Client: The target is a DUF4123 domain-containing protein from Gammaproteobacteria.

Target sequence: MATDANGYNPEQDLTMILAHYQPTSVVHSAGLAEQCLQEWPERPAEAECLRLPFEDPNSAFPLPRLFDLALVTDTLEELPQQQGQKLLGQLRNMGATRIAVYVRDGSPWRFQDFIGMGFTRLYHYTDPVNATLFAYDLDTYNYVREWNNPENWANPEMWDKARW

Starting binder: GLEDLTLREAFELMERETRRRLDSEEIREYLDEIRRLFDEGRYQEILRYMAENVEITAGKLDHDLARINVAFYEKAMEAANQ

A model of the two together, with the target as the first chain:
């Protein structure tokens, strides 16, 4: 997996999410997620993984359970945007407690599409990766990279403004 | 919190908060169908209906309402599996 100009790569970051949260159930889509699950260090012995059908992931719903984590990678680029929006809504409303979504730049998906559904941007990977990692309901307070990332200080004015 | 609610309490909370925050004809019809199925004990059909109609709520739930929705869905799933 390629590394961006700042030394970050998506496979490594997704693997860190798996290592940190240690989910016992993961619903996942497409190649990058599958690679991360194969490389999952110290994977719980009874971890249950469910692969969504690539061509019609919405057809798997209702899922047989609520999953601890959803990993959606290499998927939204291949779906009509309405079908991808439906998929994320199903995961958010009835599929998984935590969601990580990896989407390459240049797709029809806009930053506002994710923010409007309550996702947050964890990282934007620069050249040559050129992709974004979004998260929903991941406990970002405990995810060291996000809290220590200077980009999360995006409003320095708020740090300098008077407080009571 | 939400984990301690009974199935009926979770349904009533979900219905009340969704109607209050998102009130529209489409939302009312959606909730009325779920209430009908709920009153008839047809929980597996609720799960299917919510999945088939997720577009009605997708992108409209704030974080708190989404958590309420998940709590009901999970309890309905447990009931359907009994």
């Amino acid at each position: 997996m390629a590394t961006d100009a700042n030394g970050y790569n998506p496979e490594q970051d997704l693997t860190m999410i798996l290592a940190h949260y240690q989910p016992t159930s993961v619903v996942h889509s497409a190649g990058l997620a599958e690679q991360c699950l194969q490389e999952w260090p110290e994977r719980p012995a009874e971890a249950e993984c469910l692969r969504l059908p690539f061509e019609d992931p919405n057809s798997a719903f209702p899922l047989p359970r609520l999953f601890d984590l959803a990993l959606v990678t290499d998927t939204l680029e291949e779906l009509p945007q309405q079908q991808g929006q439906k998929l994320l809504g199903q995961l958010r409303n009835m599929g998984a407690t935590r969601i990580a979504v990896y989407v390459r730049d240049g797709s029809p998906w806009r930053f506002q599409d994710f923010i409007g559904m309550g996702f947050t941007r964890l990282y934007h990977y620069t050249d040559p990766v050129n992709a974004t990692l979004f998260a929903y309901d991941l406990d970002t307070y405990n995810y060291v990279r996000e809290w220590n990332n200077p980009e999360n200080w995006a409003n320095p004015e708020m740090w300098d403004k008077a407080r009571w | 919190g939400l984990e301690d609610l009974t199935l009926r309490e979770a349904f009533e909370l979900m219905e009340r908060e969704t109607r209050r925050r998102l009130d529209s004809e489409e939302i009312r019809e959606y909730l009325d169908e779920i209430r009908r199925l709920f009153d008839e004990g047809r929980y597996q059909e609720i799960l299917r209906y919510m999945a088939e109609n997720v577009e009605i709520t997708a992108g409209k739930l704030d974080h708190d309402l989404a958590r309420i929705n998940v709590a009901f869905y999970e309890k309905a799933m447990e009931a359907a599996n009994q």

Consultant: All the structures and binding changes here come from a computational model, not from measurement.

Client: The first design changes the binder's Ala51 to Leu and Glu52 to Arg. What happens?

Consultant: The pair is predicted to impair binding severely. In the starting binder, our reference, Ala51 on helix 3 rests against the target's Phe61 and Pro62, while Glu52 only grazes the target's Lys86. The edited binder has no reliable placement. Leucine may crowd the alanine's site, but the two edits can't be separated.

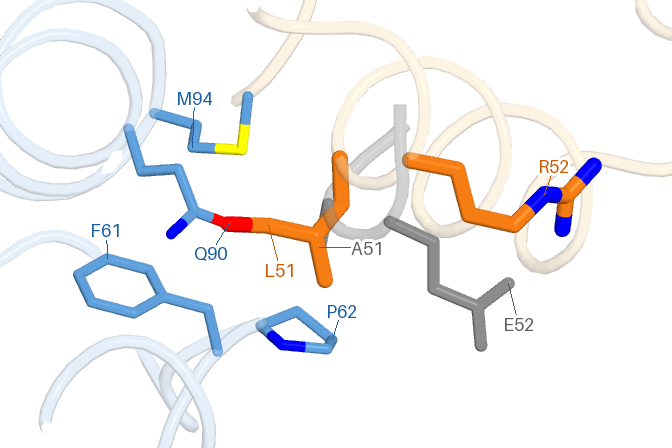
Ala51 to Leu and Glu52 to Arg, with old side chains gray, new ones orange, and target Phe61, Pro62, Gln90 and Met94 blue. Dashes in these pictures mark polar contacts in a single prediction; the description keeps to bonds found in a majority of the models.

Client: What about Leu47 to Ile with Val54 to Ile?

Consultant: The modelled interface deteriorates. Both sit on helix 3, where Leu47 meets the target's Pro62 and Val54 nestles among the target's Lys86, Gly89, Gln90 and Met94. The new contacts are uncertain, but both edits stay hydrophobic, which suggests that shape matters here.

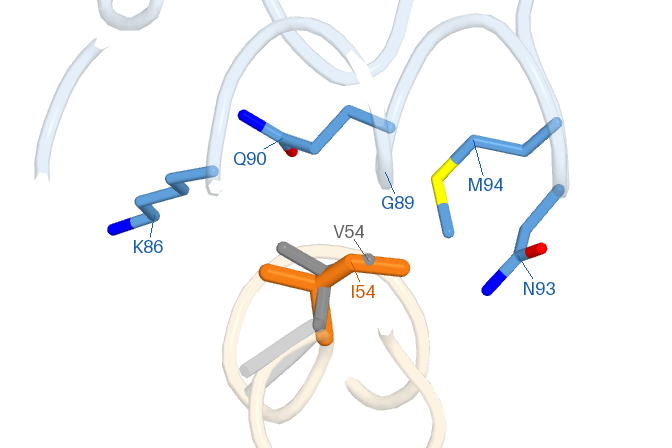
Val54 to Ile beside target Lys86, Gly89, Gln90 and Met94.

Client: And Ala51 to Met with Val54 to Leu?

Consultant: That is expected to hurt badly, and no dependable bound arrangement emerges. Both edits enlarge side chains already in contact with the target, so either could push helix 3 away.

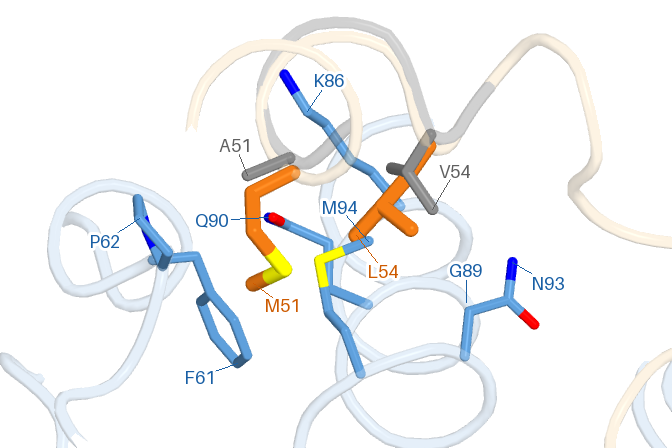
Ala51 to Met and Val54 to Leu, overlaid on the reference pose near target Phe61, Pro62, Gly89 and Met94.

Client: How does Ala51 to Arg do alone?

Consultant: It is predicted to impair binding greatly, so an edit at this position is enough to do harm. Where the arginine would lie is unclear. A long, charged side chain probably can't fit where alanine's methyl meets the rings of the target's Phe61 and Pro62.

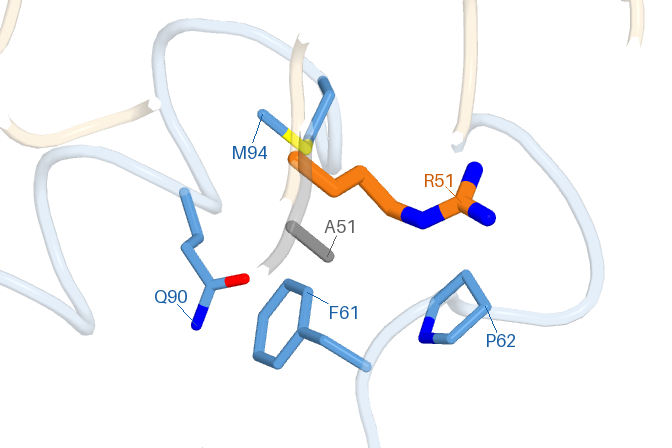
Ala51 to Arg near target Phe61 and Pro62.

Client: On helix 4, what does Met77 to Tyr do?

Consultant: It is expected to hurt. Met77 lies against the target's Arg65, and with tyrosine the binder can't be placed with confidence. A rigid aromatic ring may fit that target loop less easily than a flexible chain.

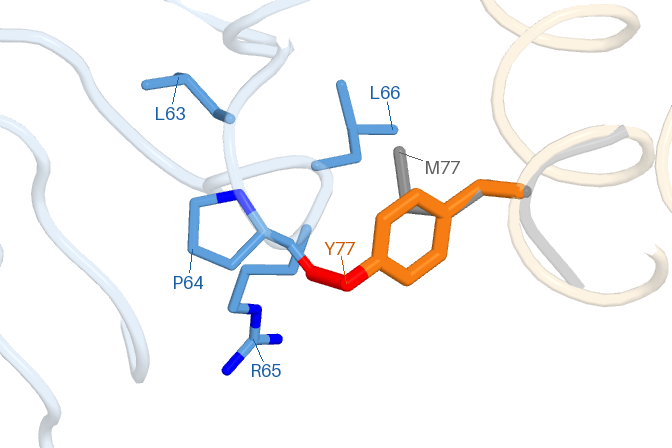
Met77 to Tyr beside target Leu63, Pro64, Arg65 and Leu66.

Client: Suppose Val54 goes to Ser and Leu61 to Gln?

Consultant: The modelled interface deteriorates sharply, leaving no trustworthy picture of the new contacts. The binder's Leu61, in a loop, hydrogen-bonds to the target's Arg92 through its backbone, which glutamine could also do. I suspect the loss of valine's nonpolar packing, though neither edit is isolated.

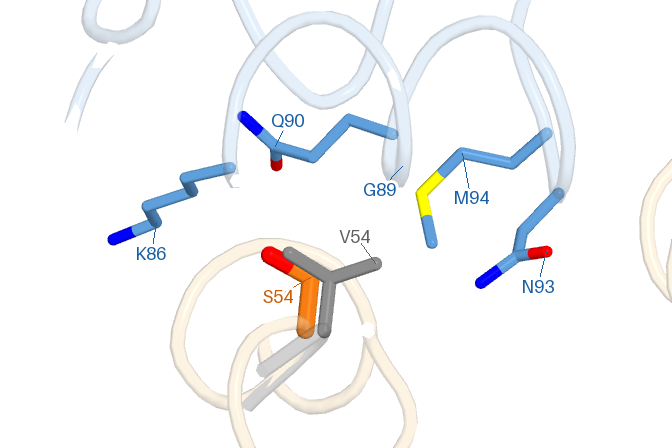
Val54 to Ser among target Lys86, Gly89, Gln90 and Met94.

Client: What about Leu61 to Met?

Consultant: Predicted binding is essentially unchanged, so the reference stays. Met61 keeps the backbone bond to the target's Arg92 and reaches the target's Asn93, while the binder's His63 gains a hydrogen bond to the target's Tyr136. The extra contacts bring no clear benefit.

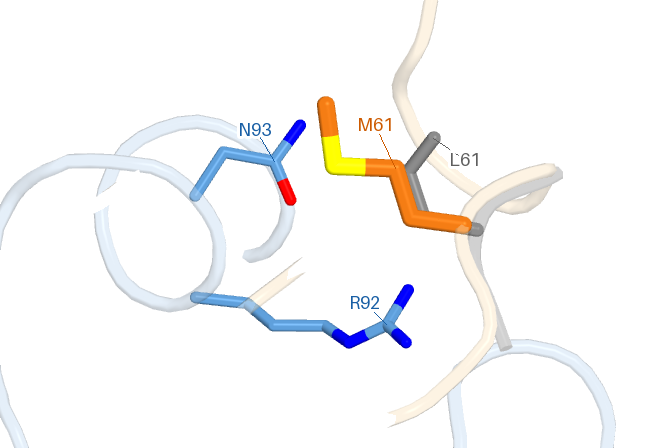
Leu61 to Met beside target Arg92 and Asn93.

Client: And Val54 to His?

Consultant: This edit is expected to hurt a great deal, and the binder's position becomes uncertain. Valine lies against the target helix at Gly89, where the lack of a side chain allows a close approach. Histidine's polar ring is probably a poor match in both size and chemistry.

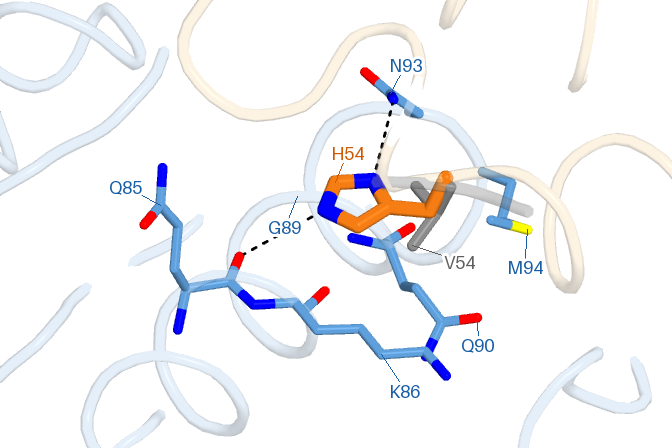
Val54 to His near target Gln85, Lys86, Gly89 and Gln90.

Client: How about Glu74 to Arg with Met77 to Gln?

Consultant: The modelled interface holds about level, and neither edit is kept. On helix 4, Glu74 skims the target's Leu66, whereas Arg74 finds no lasting partner. Gln77 still leans on the target's Arg65 and hydrogen-bonds to the target backbone at Leu63 and Leu66. The binder's His63 also bonds to the backbone of the target's Asp137. Such bonds may only repay the cost of taking polar groups out of water.

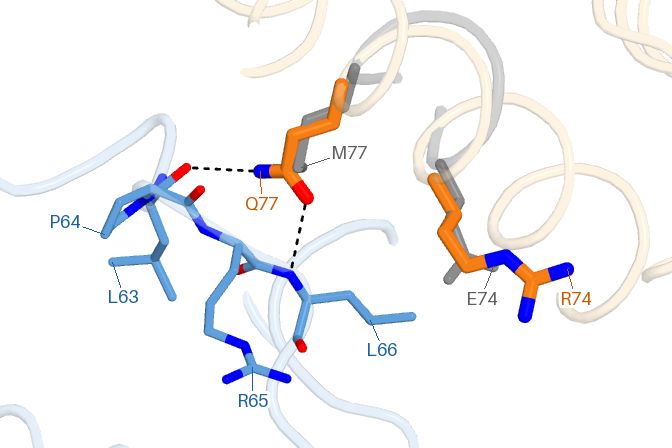
Glu74 to Arg and Met77 to Gln near target Leu63, Arg65 and Leu66.

Client: What does Leu47 to Phe do?

Consultant: It makes little difference to predicted binding and isn't adopted. Like leucine, phenylalanine rests on the target's Pro62. The binder's Met50 gains contact with the target's Met94 as Val54 loses it, and the binder's Met77 parts from the target's Arg65, so gains and losses may cancel.

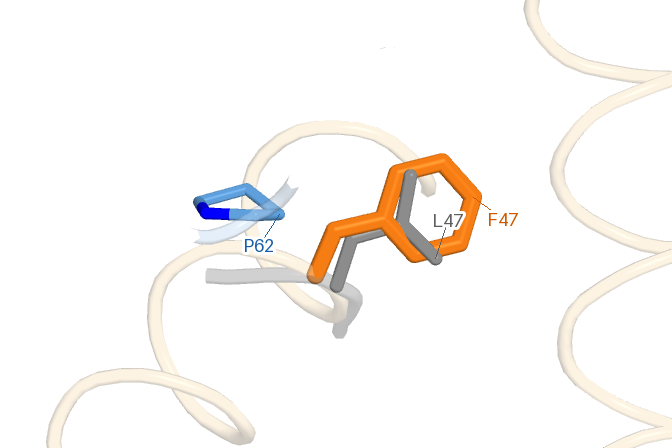
Leu47 to Phe beside target Pro62.

Client: And Ala51 to Val?

Consultant: It is predicted to impair binding, with no convincing bound structure. Even two more methyl groups seem too much beside the target's Phe61 and Pro62, in keeping with the other designs that enlarge this residue.

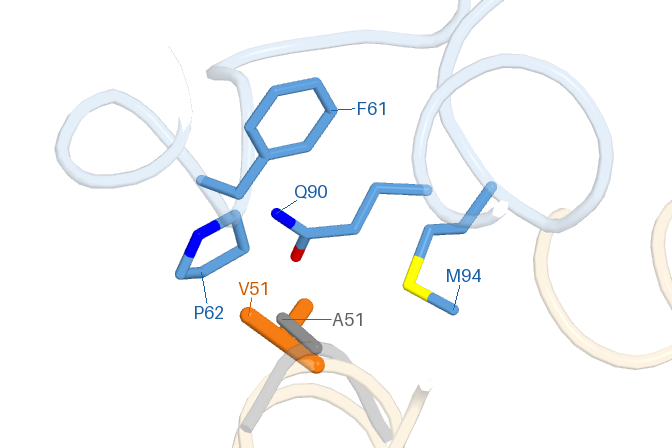
Ala51 to Val near target Phe61 and Pro62.

Client: What happens with Arg48 to Glu?

Consultant: The modelled interface improves, and this design becomes the reference. Arg48, on helix 3, hardly reaches the target's Pro62, but Glu48 settles against it. The shorter side chain may fit better. Reversing the charge could also contribute, although no new salt bridge appears.

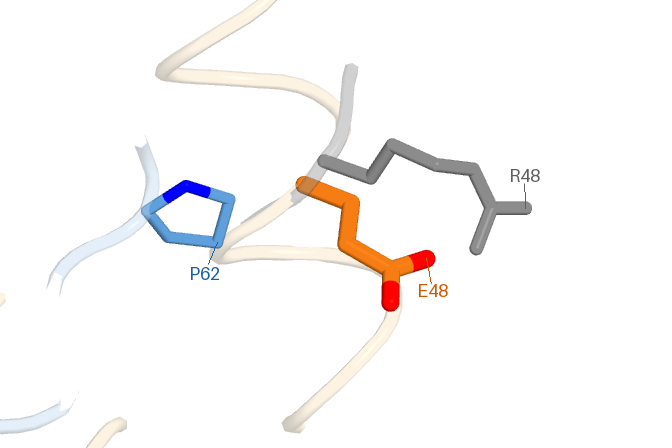
Arg48 to Glu beside target Pro62.

Client: With Glu48 in place, what about Gln44 to Val?

Consultant: That is predicted to impair binding severely. Gln44, on helix 3, only brushes the target's Pro62. Valine makes no consistent target contact, and the binder's Met77 gains one with the target's Pro64. These small shifts don't explain so large a loss.

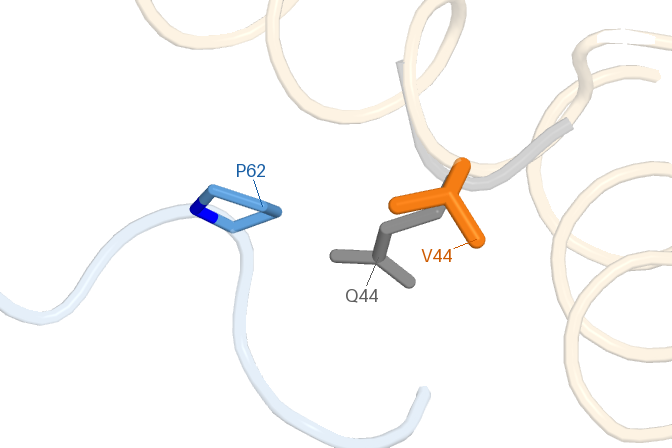
Gln44 to Val near target Pro62.

Client: How does Leu61 to Met fare on this reference?

Consultant: Here it is expected to hurt, so leucine stays. Met61 again keeps its backbone bond to the target's Arg92 and touches the target's Asn93, but the binder's Glu55 loses its salt bridge to the target's Lys86. That loss may contribute. An edit that is neutral in one design need not be neutral in another.

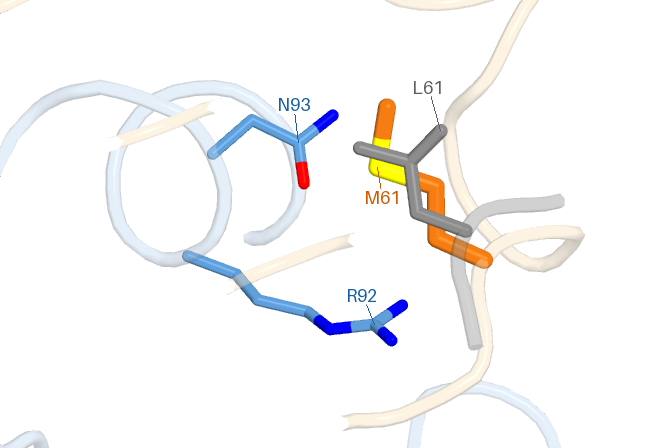
Leu61 to Met with target Arg92 and Asn93.

Client: What about the binder's Ala66 to Val?

Consultant: It is predicted to improve binding, and it joins Glu48 in the reference. From helix 4, alanine scarcely reaches the target's Arg92, Tyr136 and Leu138, while valine sits against all three. Its extra methyl groups probably fill spare room beside the aromatic ring, the leucine and the arginine's nonpolar stem.

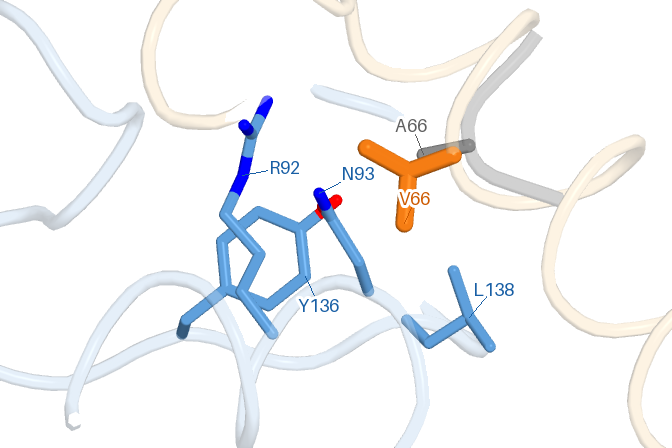
Ala66 to Val among target Arg92, Tyr136 and Leu138.

Client: And Glu74 to Lys with Met77 to Leu?

Consultant: Together they are expected to help, and both are kept. Lys74 only skims the target's Leu66, as glutamate does. Leu77 retains the contact with the target's Arg65 and adds its neighbour Pro64, while the binder's Val54 picks up the target's Asn93. Leucine may fit the loop more snugly, but the charge reversal could matter too.

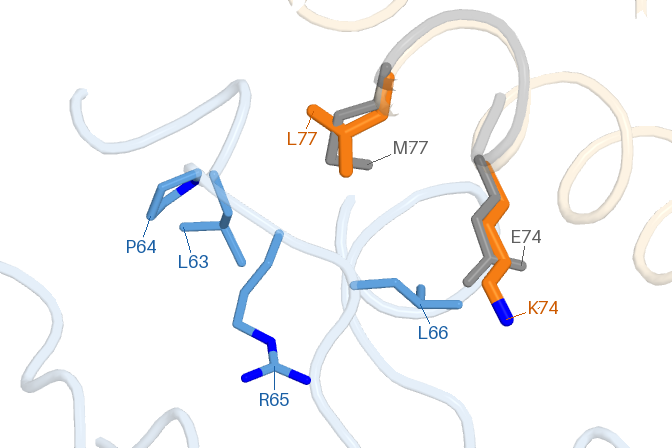
Glu74 to Lys and Met77 to Leu near target Pro64, Arg65 and Leu66.

Client: Which design is best overall?

Consultant: The one carrying Arg48 to Glu, Ala66 to Val, Glu74 to Lys and Met77 to Leu. Its interface is modelled with confidence, and it is predicted to bind far better than the start.

Its sequence: GLEDLTLREAFELMERETRRRLDSEEIREYLDEIRRLFDEGRYQEILEYMAENVEITAGKLDHDLVRINVAFYKKALEAANQ

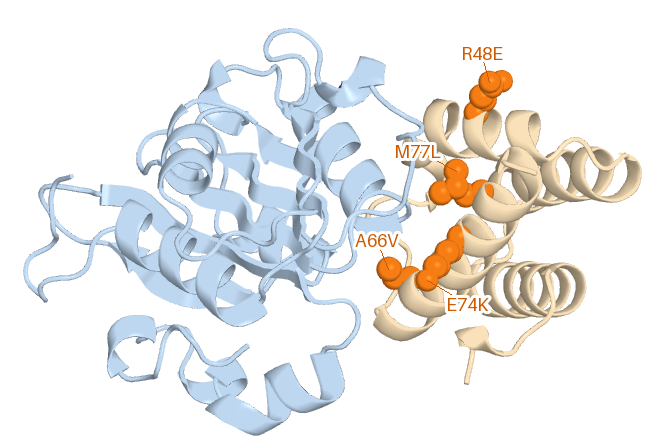
The final complex, with the target pale blue, the binder pale orange and the side chains that differ from the start as orange spheres.

Client: So what does this target want from a binder?

Consultant: The predictions favor closely fitted, mostly nonpolar side chains on two helices. On helix 3, that means tiny Ala51 against the target's Phe61 and Pro62, and compact Val54 against the target helix around Gly89. Leu47 and Glu48 also meet the target's Pro62, with phenylalanine tolerated at 47.

On helix 4, they favor Val66 against the target's Arg92, Tyr136 and Leu138, and Leu77, in combination with Lys74, against the target's Pro64 and Arg65. The binder's Arg67, Val70 and Tyr73 add packing, though no design varies them. Hydrogen bonds run from Thr57 to the target's Asn93, from the Leu61 backbone to the target's Arg92, and from His63 to the target's Tyr136 and Leu138 backbone.

The predictions argue against enlarging Ala51, putting tyrosine at 77, or replacing Gln44 with valine, and methionine at 61 is neutral at best. Val54 is also best left alone, since every design that changes it fares worse, although only histidine appears there as a single edit.